# Designing an antibody Fv against a phage-related protein

The target was a phage-related protein from Pseudomonadota, of which the sequence here may be a single domain.

Target sequence: MKKISAHFFKTDSGNQPVKEWLLMLGDPDKKIIGQDIKSIEFGWPRDYQPPTLVKNLHGKVNEVRSNISDGRIARVLFAVIDQKMVLLHGFVKKSQKTPKADLDLAKSRLRDYERG

Starting antibody Fv: VH: DVQLQESGPSLVKPSQTLSLTCSVTGDSISSDFWSWIRKFPGNRLEYMGFVNFDGYTYYNPSLKSRISITRDTSKNQYYLDLNSVTTEDTATYYCANGELDYWGQGTLVTVSA VL: DIVLTQSPATLSVTPGNSVSLSCRASQSVINHLHWYQQKSHESPRLLIKYATTLESGIPSRFSGSGSGTDFTLSINSVETEDFGMYFCQQNRIKLFTFGGGTKLEIK

A model of the two together, with the target as the first chain:
Amino acid sequence: MKKISAHFFKTDSGNQPVKEWLLMLGDPDKKIIGQDIKSIEFGWPRDYQPPTLVKNLHGKVNEVRSNISDGRIARVLFAVIDQKMVLLHGFVKKSQKTPKADLDLAKSRLRDYERG
Amino acid sequence: DVQLQESGPSLVKPSQTLSLTCSVTGDSISSDFWSWIRKFPGNRLEYMGFVNFDGYTYYNPSLKSRISITRDTSKNQYYLDLNSVTTEDTATYYCANGELDYWGQGTLVTVSA
Amino acid sequence: DIVLTQSPATLSVTPGNSVSLSCRASQSVINHLHWYQQKSHESPRLLIKYATTLESGIPSRFSGSGSGTDFTLSINSVETEDFGMYFCQQNRIKLFTFGGGTKLEIK
């Protein structure tokens, strides 16, 4: 049984940035990220596989780290609110550290979500 | 780049506690998993456990009653304590990050009377 | 526990020839299978991550293939610096486990 359910964050204008980002990726990469998100849905907060899948960045903001094609790492920033895994921001970077700008965007979207 | 360095005694008597320190530079230990691994004589590698970014620990079930992994984020260090050692605990001990792509150089610990 | 069985235990090769090392998992690890090299008195060195991805700084003569339960590390045109121990490792499922290793030695 799922422990939490993935939901796409929606902007005030109705856009779903993580959904749109996922659609720009190739099918194999989308499948990998989807399987990793599903592992978190079923295993949250500690039983997702692999255990290295999630990194906590700041407060409630967490990161899914998916190893996708061509040695790239896809990052999906999320928070768990009321048993919802809210997908806040997605990007691909080669760097090991999450850029401040990407973290700040996720934090801002989390504040917007909690306000609404 | 992340660098890890083990430190501690090279000789421990049976029944005592083996205590090691891993010093980490180039990353904060509060943001990732941090692991202990050992290699026995005869080249067998054994994963011992990790400490996560939220302080959660996971231990190899074969060691669960004897092992403790702790951290000190202000020193950027994490630690291994292995209680009640026997000669079968003689091994080279490594610290490593969660992805196991950065390893310390290893420290040989001999358990001998 | 996921058991990783490596074969052969020892592989003797003349430099310049190519070799393949096998790792079989007792249950699927998908692509969460990684390859390490360890020379005497050194720590393990990551070669291939996620079954097929060459780690930065590793020579292109190394390559990995496979998924699920059957994995292969290939070394094209072995060089003298390549001799040593090779281990596979899975991190799909706690407890993380290592294979028993393959010793690559000069023929």
């Amino acid at each position: 049984m799922k422990k939490i359910s993935a939901h796409f964050f929606k902007t005030d204008s109705g856009n779903q940035p993580v959904k749109e980002w996922l659609l720009m990726l190739g099918d194999p990469d989308k499948k990998i990220i989807g399987q990793d998100i599903k592992s978190i849905e079923f295993g949250w907060p500690r039983d997702y596989q692999p255990p290295t899948l999630v990194k906590n960045l700041h407060g409630k903001v967490n990161e899914v780290r998916s190893n996708i094609s061509d040695g790239r790492i896809a990052r999906v920033l999320f928070a768990v609110i009321d048993q919802k895994m809210v997908l806040l921001h997605g990007f691909v970077k080669k760097s090991q550290k999450t850029p401040k700008a990407d973290l700040d965007l996720a934090k801002s979207r989390l504040r917007d979500y909690e306000r609404g | 780049d992340v660098q890890l360095q083990e430190s501690g005694p090279s000789l421990v008597k049976p029944s005592q506690t083996l205590s090691l320190t891993c010093s980490v530079t180039g990353d904060s230990i509060s943001s990732d998993f941090w692991s202990w691994i050992r290699k026995f004589p005869g080249n067998r590698l054994e994963y011992m456990g990790f400490v996560n970014f939220d302080g959660y620990t996971y231990y190899n079930p074969s060691l669960k009653s004897r092992i403790s992994i702790t951290r000190d984020t202000s020193k950027n260090q994490y630690y291994l304590d292995l209680n009640s050692v026997t000669t079968e605990d003689t091994a080279t001990y490594y610290c490593a990050n969660g992805e196991l792509d950065y390893w310390g150089q290893g420290t040989l610990v001999t358990v001998s009377a | 526990d996921i058991v990783l069985t490596q074969s052969p235990a020892t592989l003797s090769v003349t430099p310049g020839n190519s070799v393949s090392l096998s790792c079989r998992a007792s249950q699927s690890v998908i692509n969460h299978l990684h390859w390490y090299q360890q020379k005497s008195h050194e720590s393990p060195r990551l070669l291939i991550k996620y079954a097929t991805t060459l780690e930065s700084g590793i020579p292109s003569r190394f390559s990995g293939s496979g998924s699920g339960t059957d994995f292969t590390l290939s070394i094209n045109s072995v060089e003298t610096e390549d001799f040593g121990m090779y281990f596979c490792q899975q991190n799909r499922i706690k407890l993380f486990t290592f294979g028993g290793g393959t010793k690559l030695e000069i023929k």

The site comprised a target loop running from Arg46 to Thr52, strand residues including Val54, Lys55, Asn56, Arg65 and Asn67, and a second loop bearing Gln96 and Lys97. Antibody residues are labelled heavy or light and numbered sequentially along each chain. Every structure and binding outcome described here was predicted by computation, and none was measured.

Each candidate was made from the baseline, the best design so far, and compared with it. The first baseline was the starting Fv, which could not be placed reliably on the target.

## The CDR loops of both chains

The first candidate, light Lys94Glu in CDR-L3, was a poorer predicted binder than the start. The swap reversed a charge, so the positive side chain may have been useful, but neither design had a pose firm enough to show why.

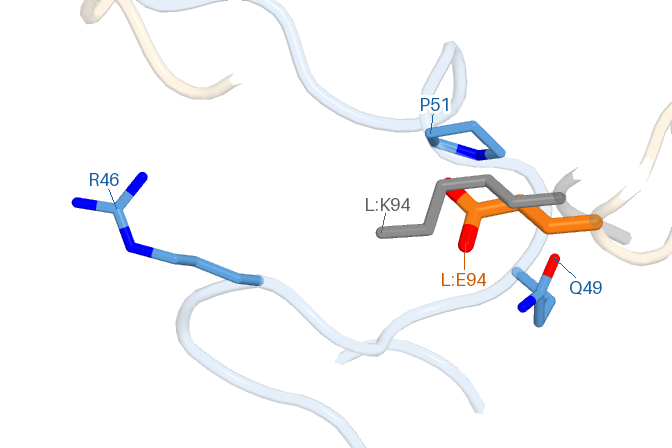
Light Lys94Glu, with the old side chain in gray, the new one in orange, and target Arg46, Gln49 and Pro51 in blue. Throughout, dashed lines are the polar contacts of just the one model drawn; the text goes by what most predictions agree on, which may be fewer bonds.

Heavy Gly26Asp in CDR-H1 left predicted binding about the same. Replacing a flexible glycine with a small acid did not settle the pose, and the swap was not kept.

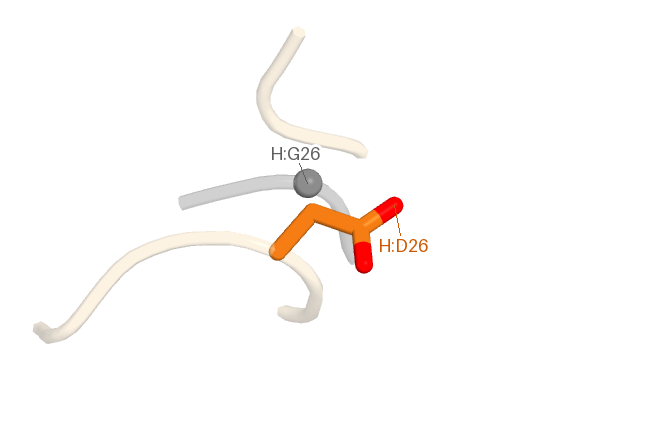
Heavy Gly26Asp, with no target residue near enough to draw.

Combining heavy Phe33Trp in CDR-H1 with light Arg92Leu and Phe96Trp in CDR-L3 was predicted to impair binding. Two rings grew larger and a positive charge disappeared, but with the placement still uncertain, no one swap could be blamed.

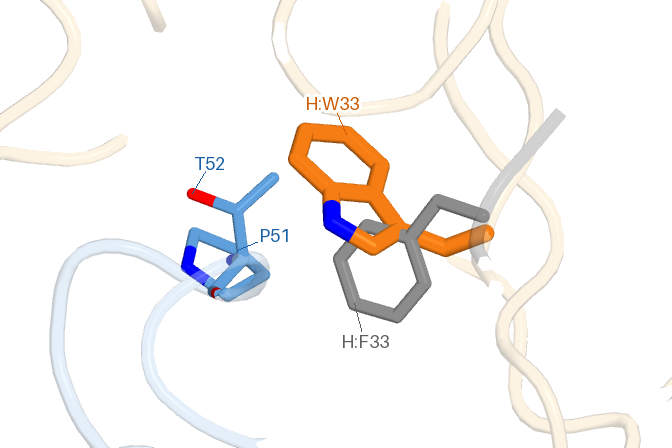
Heavy Phe33Trp with target Pro51 and Thr52.

With heavy Glu99Tyr in CDR-H3, predicted binding was weaker. A carboxylate gave way to a bulky neutral ring, so either charge or size could have mattered. There were no trustworthy contacts to decide between them.

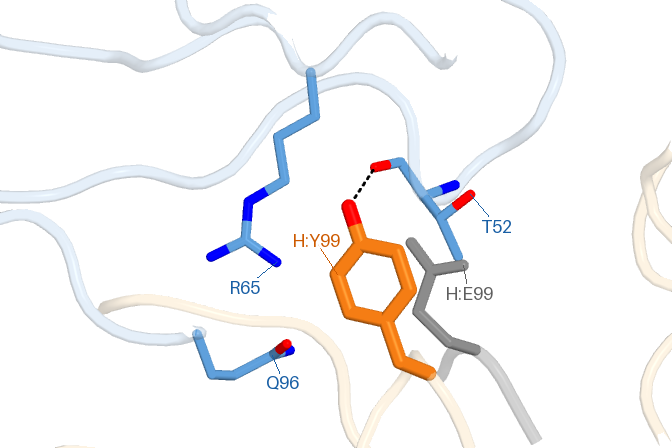
Heavy Glu99Tyr with target Thr52, Arg65 and Gln96.

The next candidate carried heavy Tyr56Asp in CDR-H2, heavy Gly98Leu in CDR-H3 and light Asn91Trp in CDR-L3, and was a poorer predicted binder. It traded a ring for an acid in one loop and added bulk to two others. Its pose was too doubtful to explain the loss.

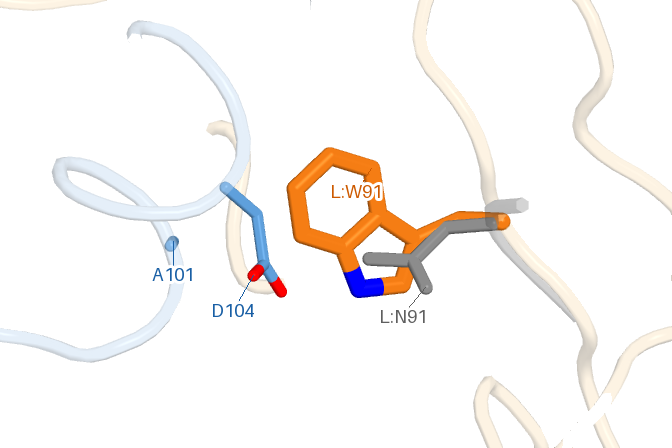
Light Asn91Trp with target Ala101 and Asp104, the old binder laid onto the new pose.

Heavy Asp54Gln in CDR-H2 was predicted to be damaging. A short acid became a longer neutral amide, hinting that the charge was useful, though no partner could be assigned to it.

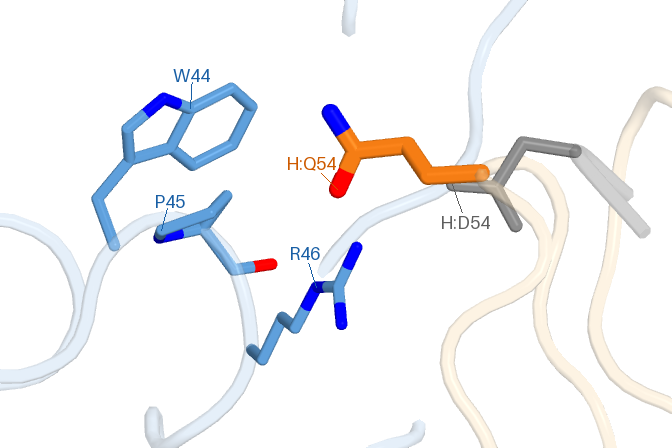
Heavy Asp54Gln with target Trp44, Pro45 and Arg46.

Heavy Phe33Arg, together with light Ile93Lys and Lys94Arg, weakened predicted binding. Two hydrophobic side chains became positively charged, which may have suited this rather basic site poorly, but again no dependable pose emerged. The starting Fv remained the baseline.

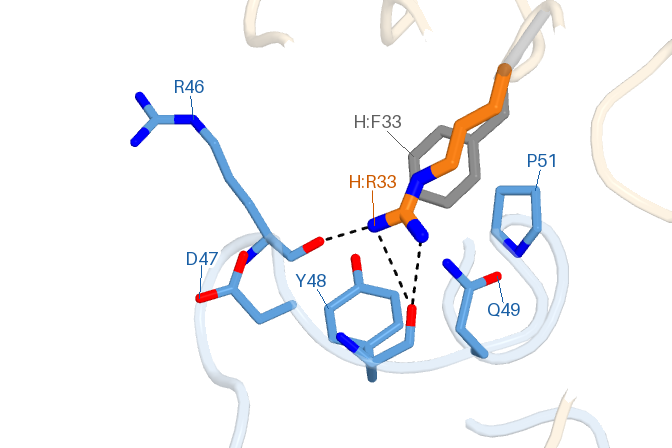
Heavy Phe33Arg with target Arg46, Asp47, Tyr48, Gln49 and Pro51, the old binder laid onto the new pose.

## CDR-L3, CDR-H2 and the target loop

Light Arg92Leu on its own was predicted to improve binding and became the baseline. The Fv now took up a well-defined pose, with the leucine resting against target Gln49. A compact nonpolar side chain may have fitted beside this loop more easily than a long charged one, although the arginine had no reliable contacts for comparison. The same swap had earlier accompanied two tryptophans, so one or both of those had probably cancelled its benefit.

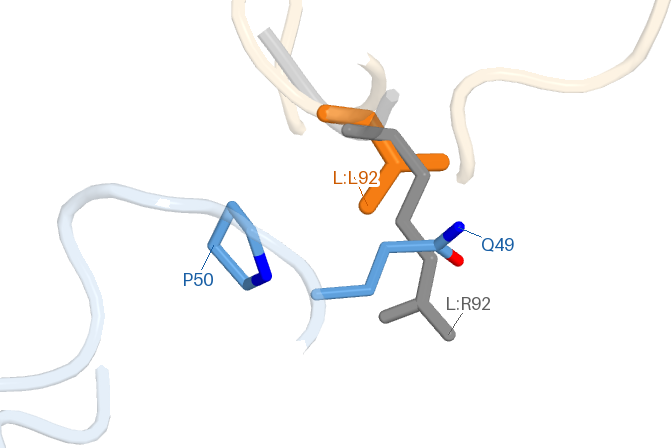
Light Arg92Leu with target Gln49 and Pro50.

Heavy Asp54Gln, repeated on this baseline, gave a poorer predicted binder. This time the aspartate could be seen forming a salt bridge with target Arg46, and with glutamine the pose became uncertain. An amide can hydrogen-bond but cannot pair charges, which plausibly accounted for both results with this swap.

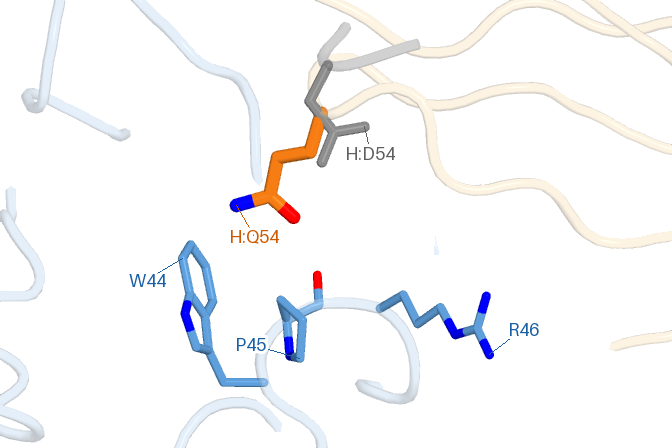
Heavy Asp54Gln shown with target Trp44, Pro45 and Arg46.

Light Phe96Ile was predicted to be tolerated, with no real gain, and was not carried forward. The phenylalanine had lain against target Pro51, whereas isoleucine made no consistent contact, and light Lys94 also lost touch with that proline. The aromatic ring thus appeared dispensable.

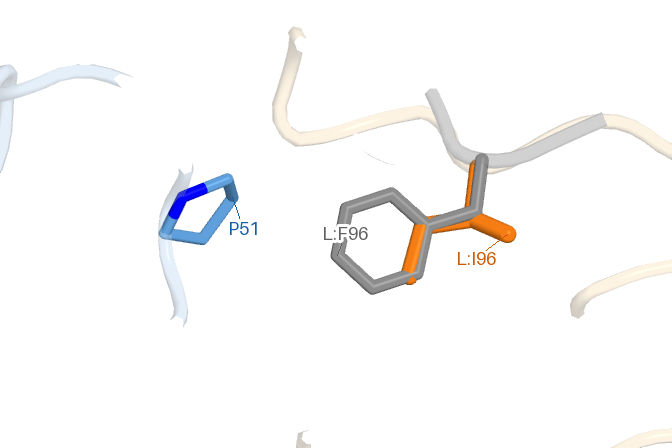
Light Phe96Ile with target Pro51.

Predicted binding was weaker with light Lys94Met. The lysine had formed a salt bridge with target Asp47, hydrogen-bonded to the backbone of target Arg46 and leaned on target Pro51. With methionine the Fv had no settled placement. Methionine keeps much of lysine's length but lacks its charged amino group, suggesting that the tip was what mattered.

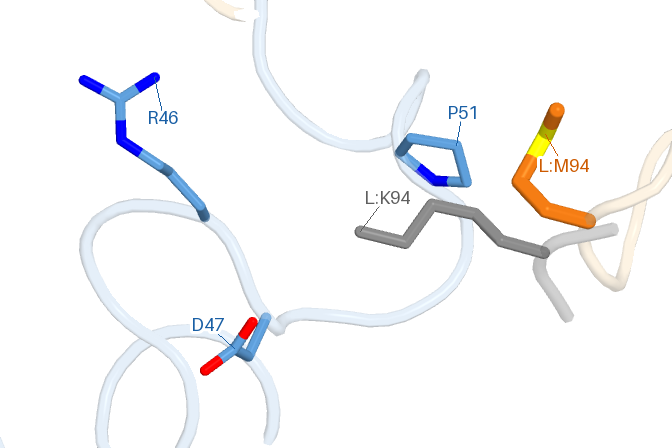
Light Lys94Met with target Arg46, Asp47 and Pro51.

Light Phe96Met made a far better predicted binder and became the baseline. Methionine only grazed target Pro51, where phenylalanine had made full contact, and light Lys94 again lost its contact with that proline. These changes did not explain so large a gain. Perhaps a flexible, unbranched chain fitted the space better than either a rigid ring or a branched isoleucine.

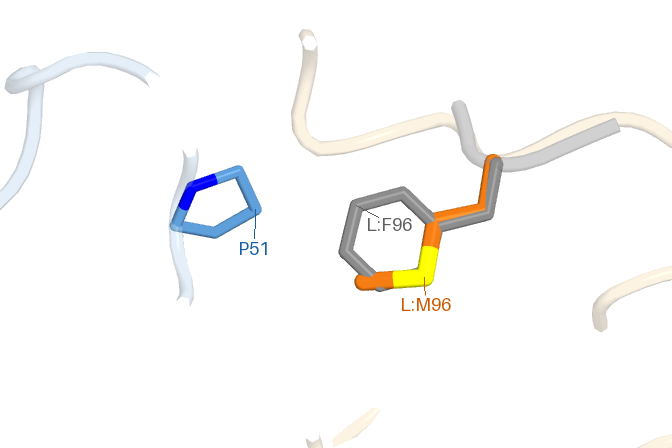
Light Phe96Met with target Pro51.

A candidate with heavy Phe33Tyr, light Tyr50Ser in CDR-L2 and light Lys94Arg was predicted to bind far more weakly. The arginine lay against target Asp47 but made neither lysine's salt bridge nor its backbone hydrogen bond. Heavy Tyr33 kept the contact with target Pro51 and lost the one with Thr52, while light Ser50 still touched and hydrogen-bonded to target Asn67.

The whole pose also shifted. Heavy Phe50 reached target Pro51, light Ile30 met target Gln35, and light Asn31 hydrogen-bonded to the backbone of target Asn67. Meanwhile heavy Asp32 left target Lys55, heavy Phe53 left target Val54, and heavy Asp54 lost its salt bridge to target Arg46. The new contacts apparently did not make up for the broken charge pairs, though the responsible swap could not be singled out.

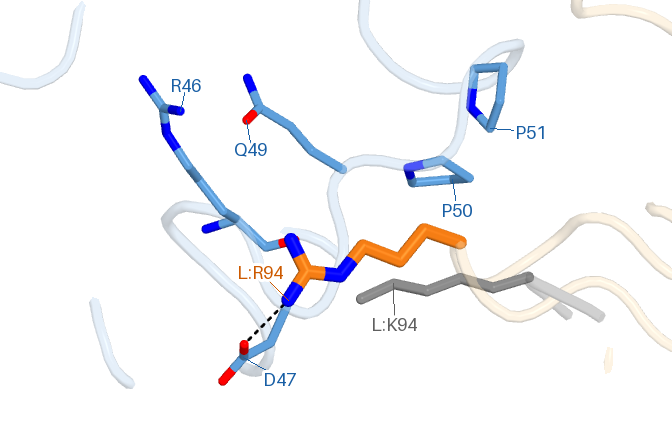
Light Lys94Arg with target Arg46, Asp47, Gln49, Pro50 and Pro51.

Light Lys94Leu was predicted to be severely damaging. Leucine could offer neither the salt bridge to target Asp47 nor the side-chain hydrogen bond to the target Arg46 backbone, and the pose lost definition. As with glutamate and methionine, the likely cost was the missing amino group.

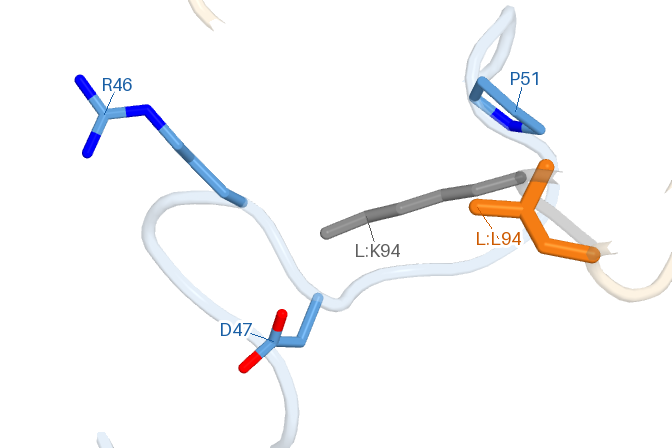
Light Lys94Leu with target Arg46, Asp47 and Pro51.

Heavy Phe33Tyr and Tyr56Phe, combined with light Lys94Arg, gave a much poorer predicted binder. In the baseline, heavy Phe33 sat against target Pro51 and Thr52, heavy Tyr56 lay along target Arg46, and light Lys94 held target Arg46 and Asp47. The candidate could not be placed with any certainty. Every candidate with arginine at light 94 had fared worse, so positive charge alone may not have sufficed, but that swap was never tested by itself.

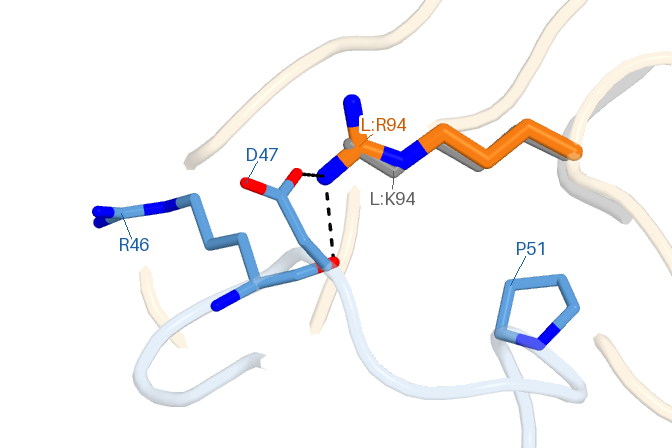
Light Lys94Arg with target Arg46, Asp47 and Pro51.

## CDR-H1 and its surroundings

Heavy Ser30Ala was predicted to be neutral and was not kept. Serine and alanine each only brushed target Asn56, so the hydroxyl seemed to contribute little at this edge of the interface.

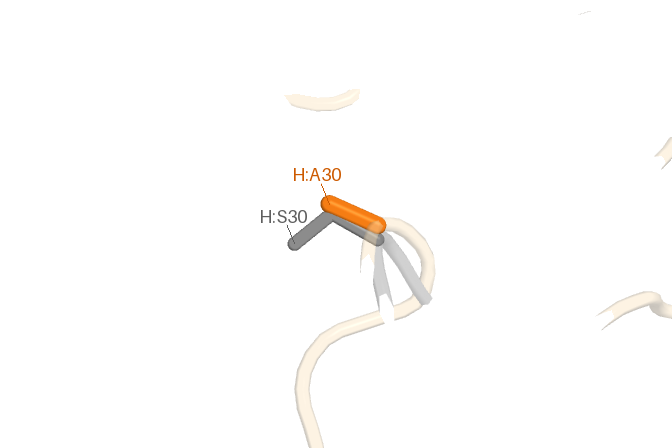
Heavy Ser30Ala, with no target residue close enough to be shown.

With heavy Phe33Leu, heavy Asp101Glu in CDR-H3 and light Ile93Val, predicted binding was far stronger, and all three entered the baseline. Heavy Leu33 stayed against target Pro51 but gave up Thr52. Heavy Glu99 gained a hydrogen bond to that threonine while losing its salt bridge to target Arg65, and heavy Phe50 came into contact with target Pro51. Heavy Glu101 only skimmed target Gln96, to which the aspartate had hydrogen-bonded, and light Val93, like isoleucine, made marginal contact with target Gln49 and Pro51. The smaller leucine may have let its neighbours close around the target loop, but the gain belonged to the three swaps together.

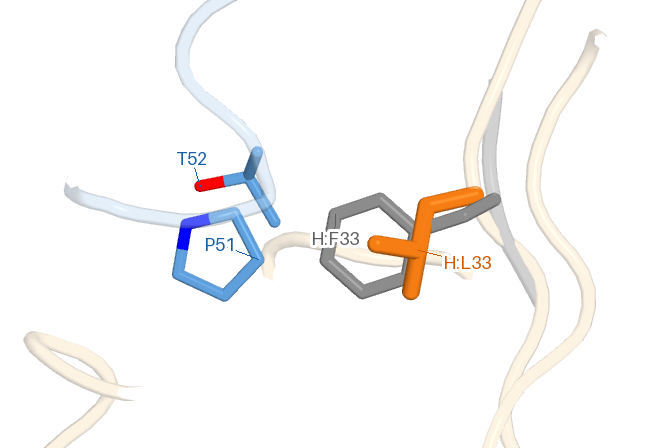
Heavy Phe33Leu with target Pro51 and Thr52.

Heavy Asp32Lys was predicted to impair binding greatly and was discarded. The aspartate had rested against target Lys55, and with lysine in its place no reliable pose remained. Repulsion between the two positive side chains was a likely cause, perhaps compounded by the extra length.

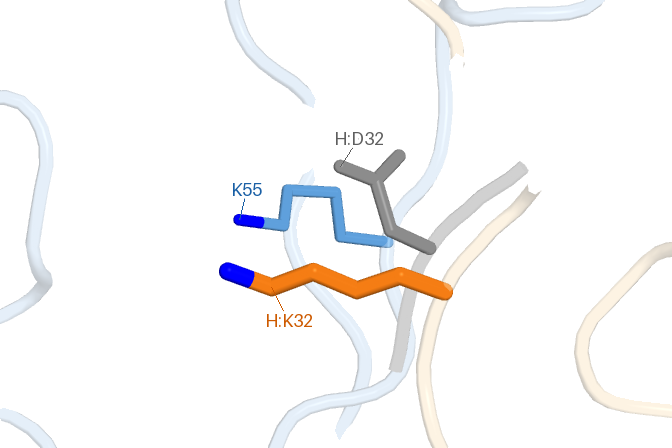
Heavy Asp32Lys with target Lys55, the variant laid onto the earlier design's pose.

## The interface as a whole

The best design carried heavy Phe33Leu and Asp101Glu with light Arg92Leu, Ile93Val and Phe96Met. It was a far better predicted binder than the start, and its interface was modelled with confidence.

Final sequence: VH: DVQLQESGPSLVKPSQTLSLTCSVTGDSISSDLWSWIRKFPGNRLEYMGFVNFDGYTYYNPSLKSRISITRDTSKNQYYLDLNSVTTEDTATYYCANGELEYWGQGTLVTVSA VL: DIVLTQSPATLSVTPGNSVSLSCRASQSVINHLHWYQQKSHESPRLLIKYATTLESGIPSRFSGSGSGTDFTLSINSVETEDFGMYFCQQNLVKLMTFGGGTKLEIK

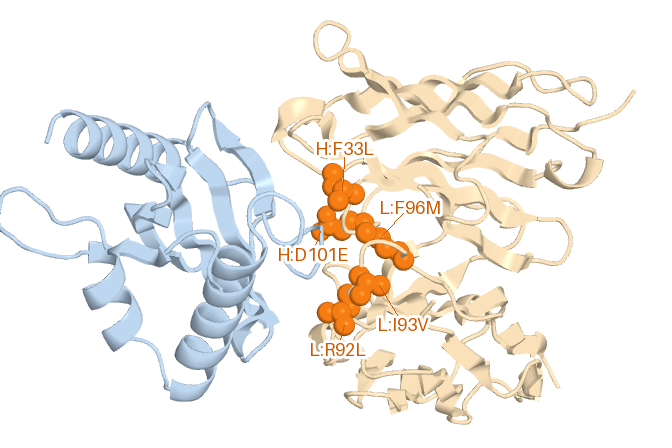
The whole final complex, with the target in pale blue, the binder in pale orange and the side chains that differ from the start as orange spheres.

The predictions favored complementary charges at one end of the target loop. Light 94 needed lysine, which engaged target Asp47 and the Arg46 backbone, and heavy 54 did best as aspartate, paired with the target Arg46 side chain while heavy Tyr56 lay alongside. Further along, light His32 covered target Pro50, heavy Leu33 and Phe50 gave target Pro51 a hydrophobic seat, and heavy Glu99 hydrogen-bonded to target Thr52.

On the strands, heavy Asp32 met target Lys55, heavy Phe53 spanned target Val54 to Asn56, heavy Ser31 shared a backbone hydrogen bond with target Asn56, and light Tyr50 rested on target Asn67. Of these four, only heavy Asp32 was tested alone.

In CDR-L3, the predictions preferred leucine to arginine at light 92, and methionine to phenylalanine or isoleucine at light 96. They argued against replacing light Lys94, neutralizing heavy Asp54, or putting tyrosine at heavy 99 or lysine at heavy 32. Tryptophan, tyrosine and arginine at heavy 33 also looked unfavorable, though each was tried only in combination. Overall, predicted binding was best with the charged anchors intact and moderately sized nonpolar side chains around the target loop.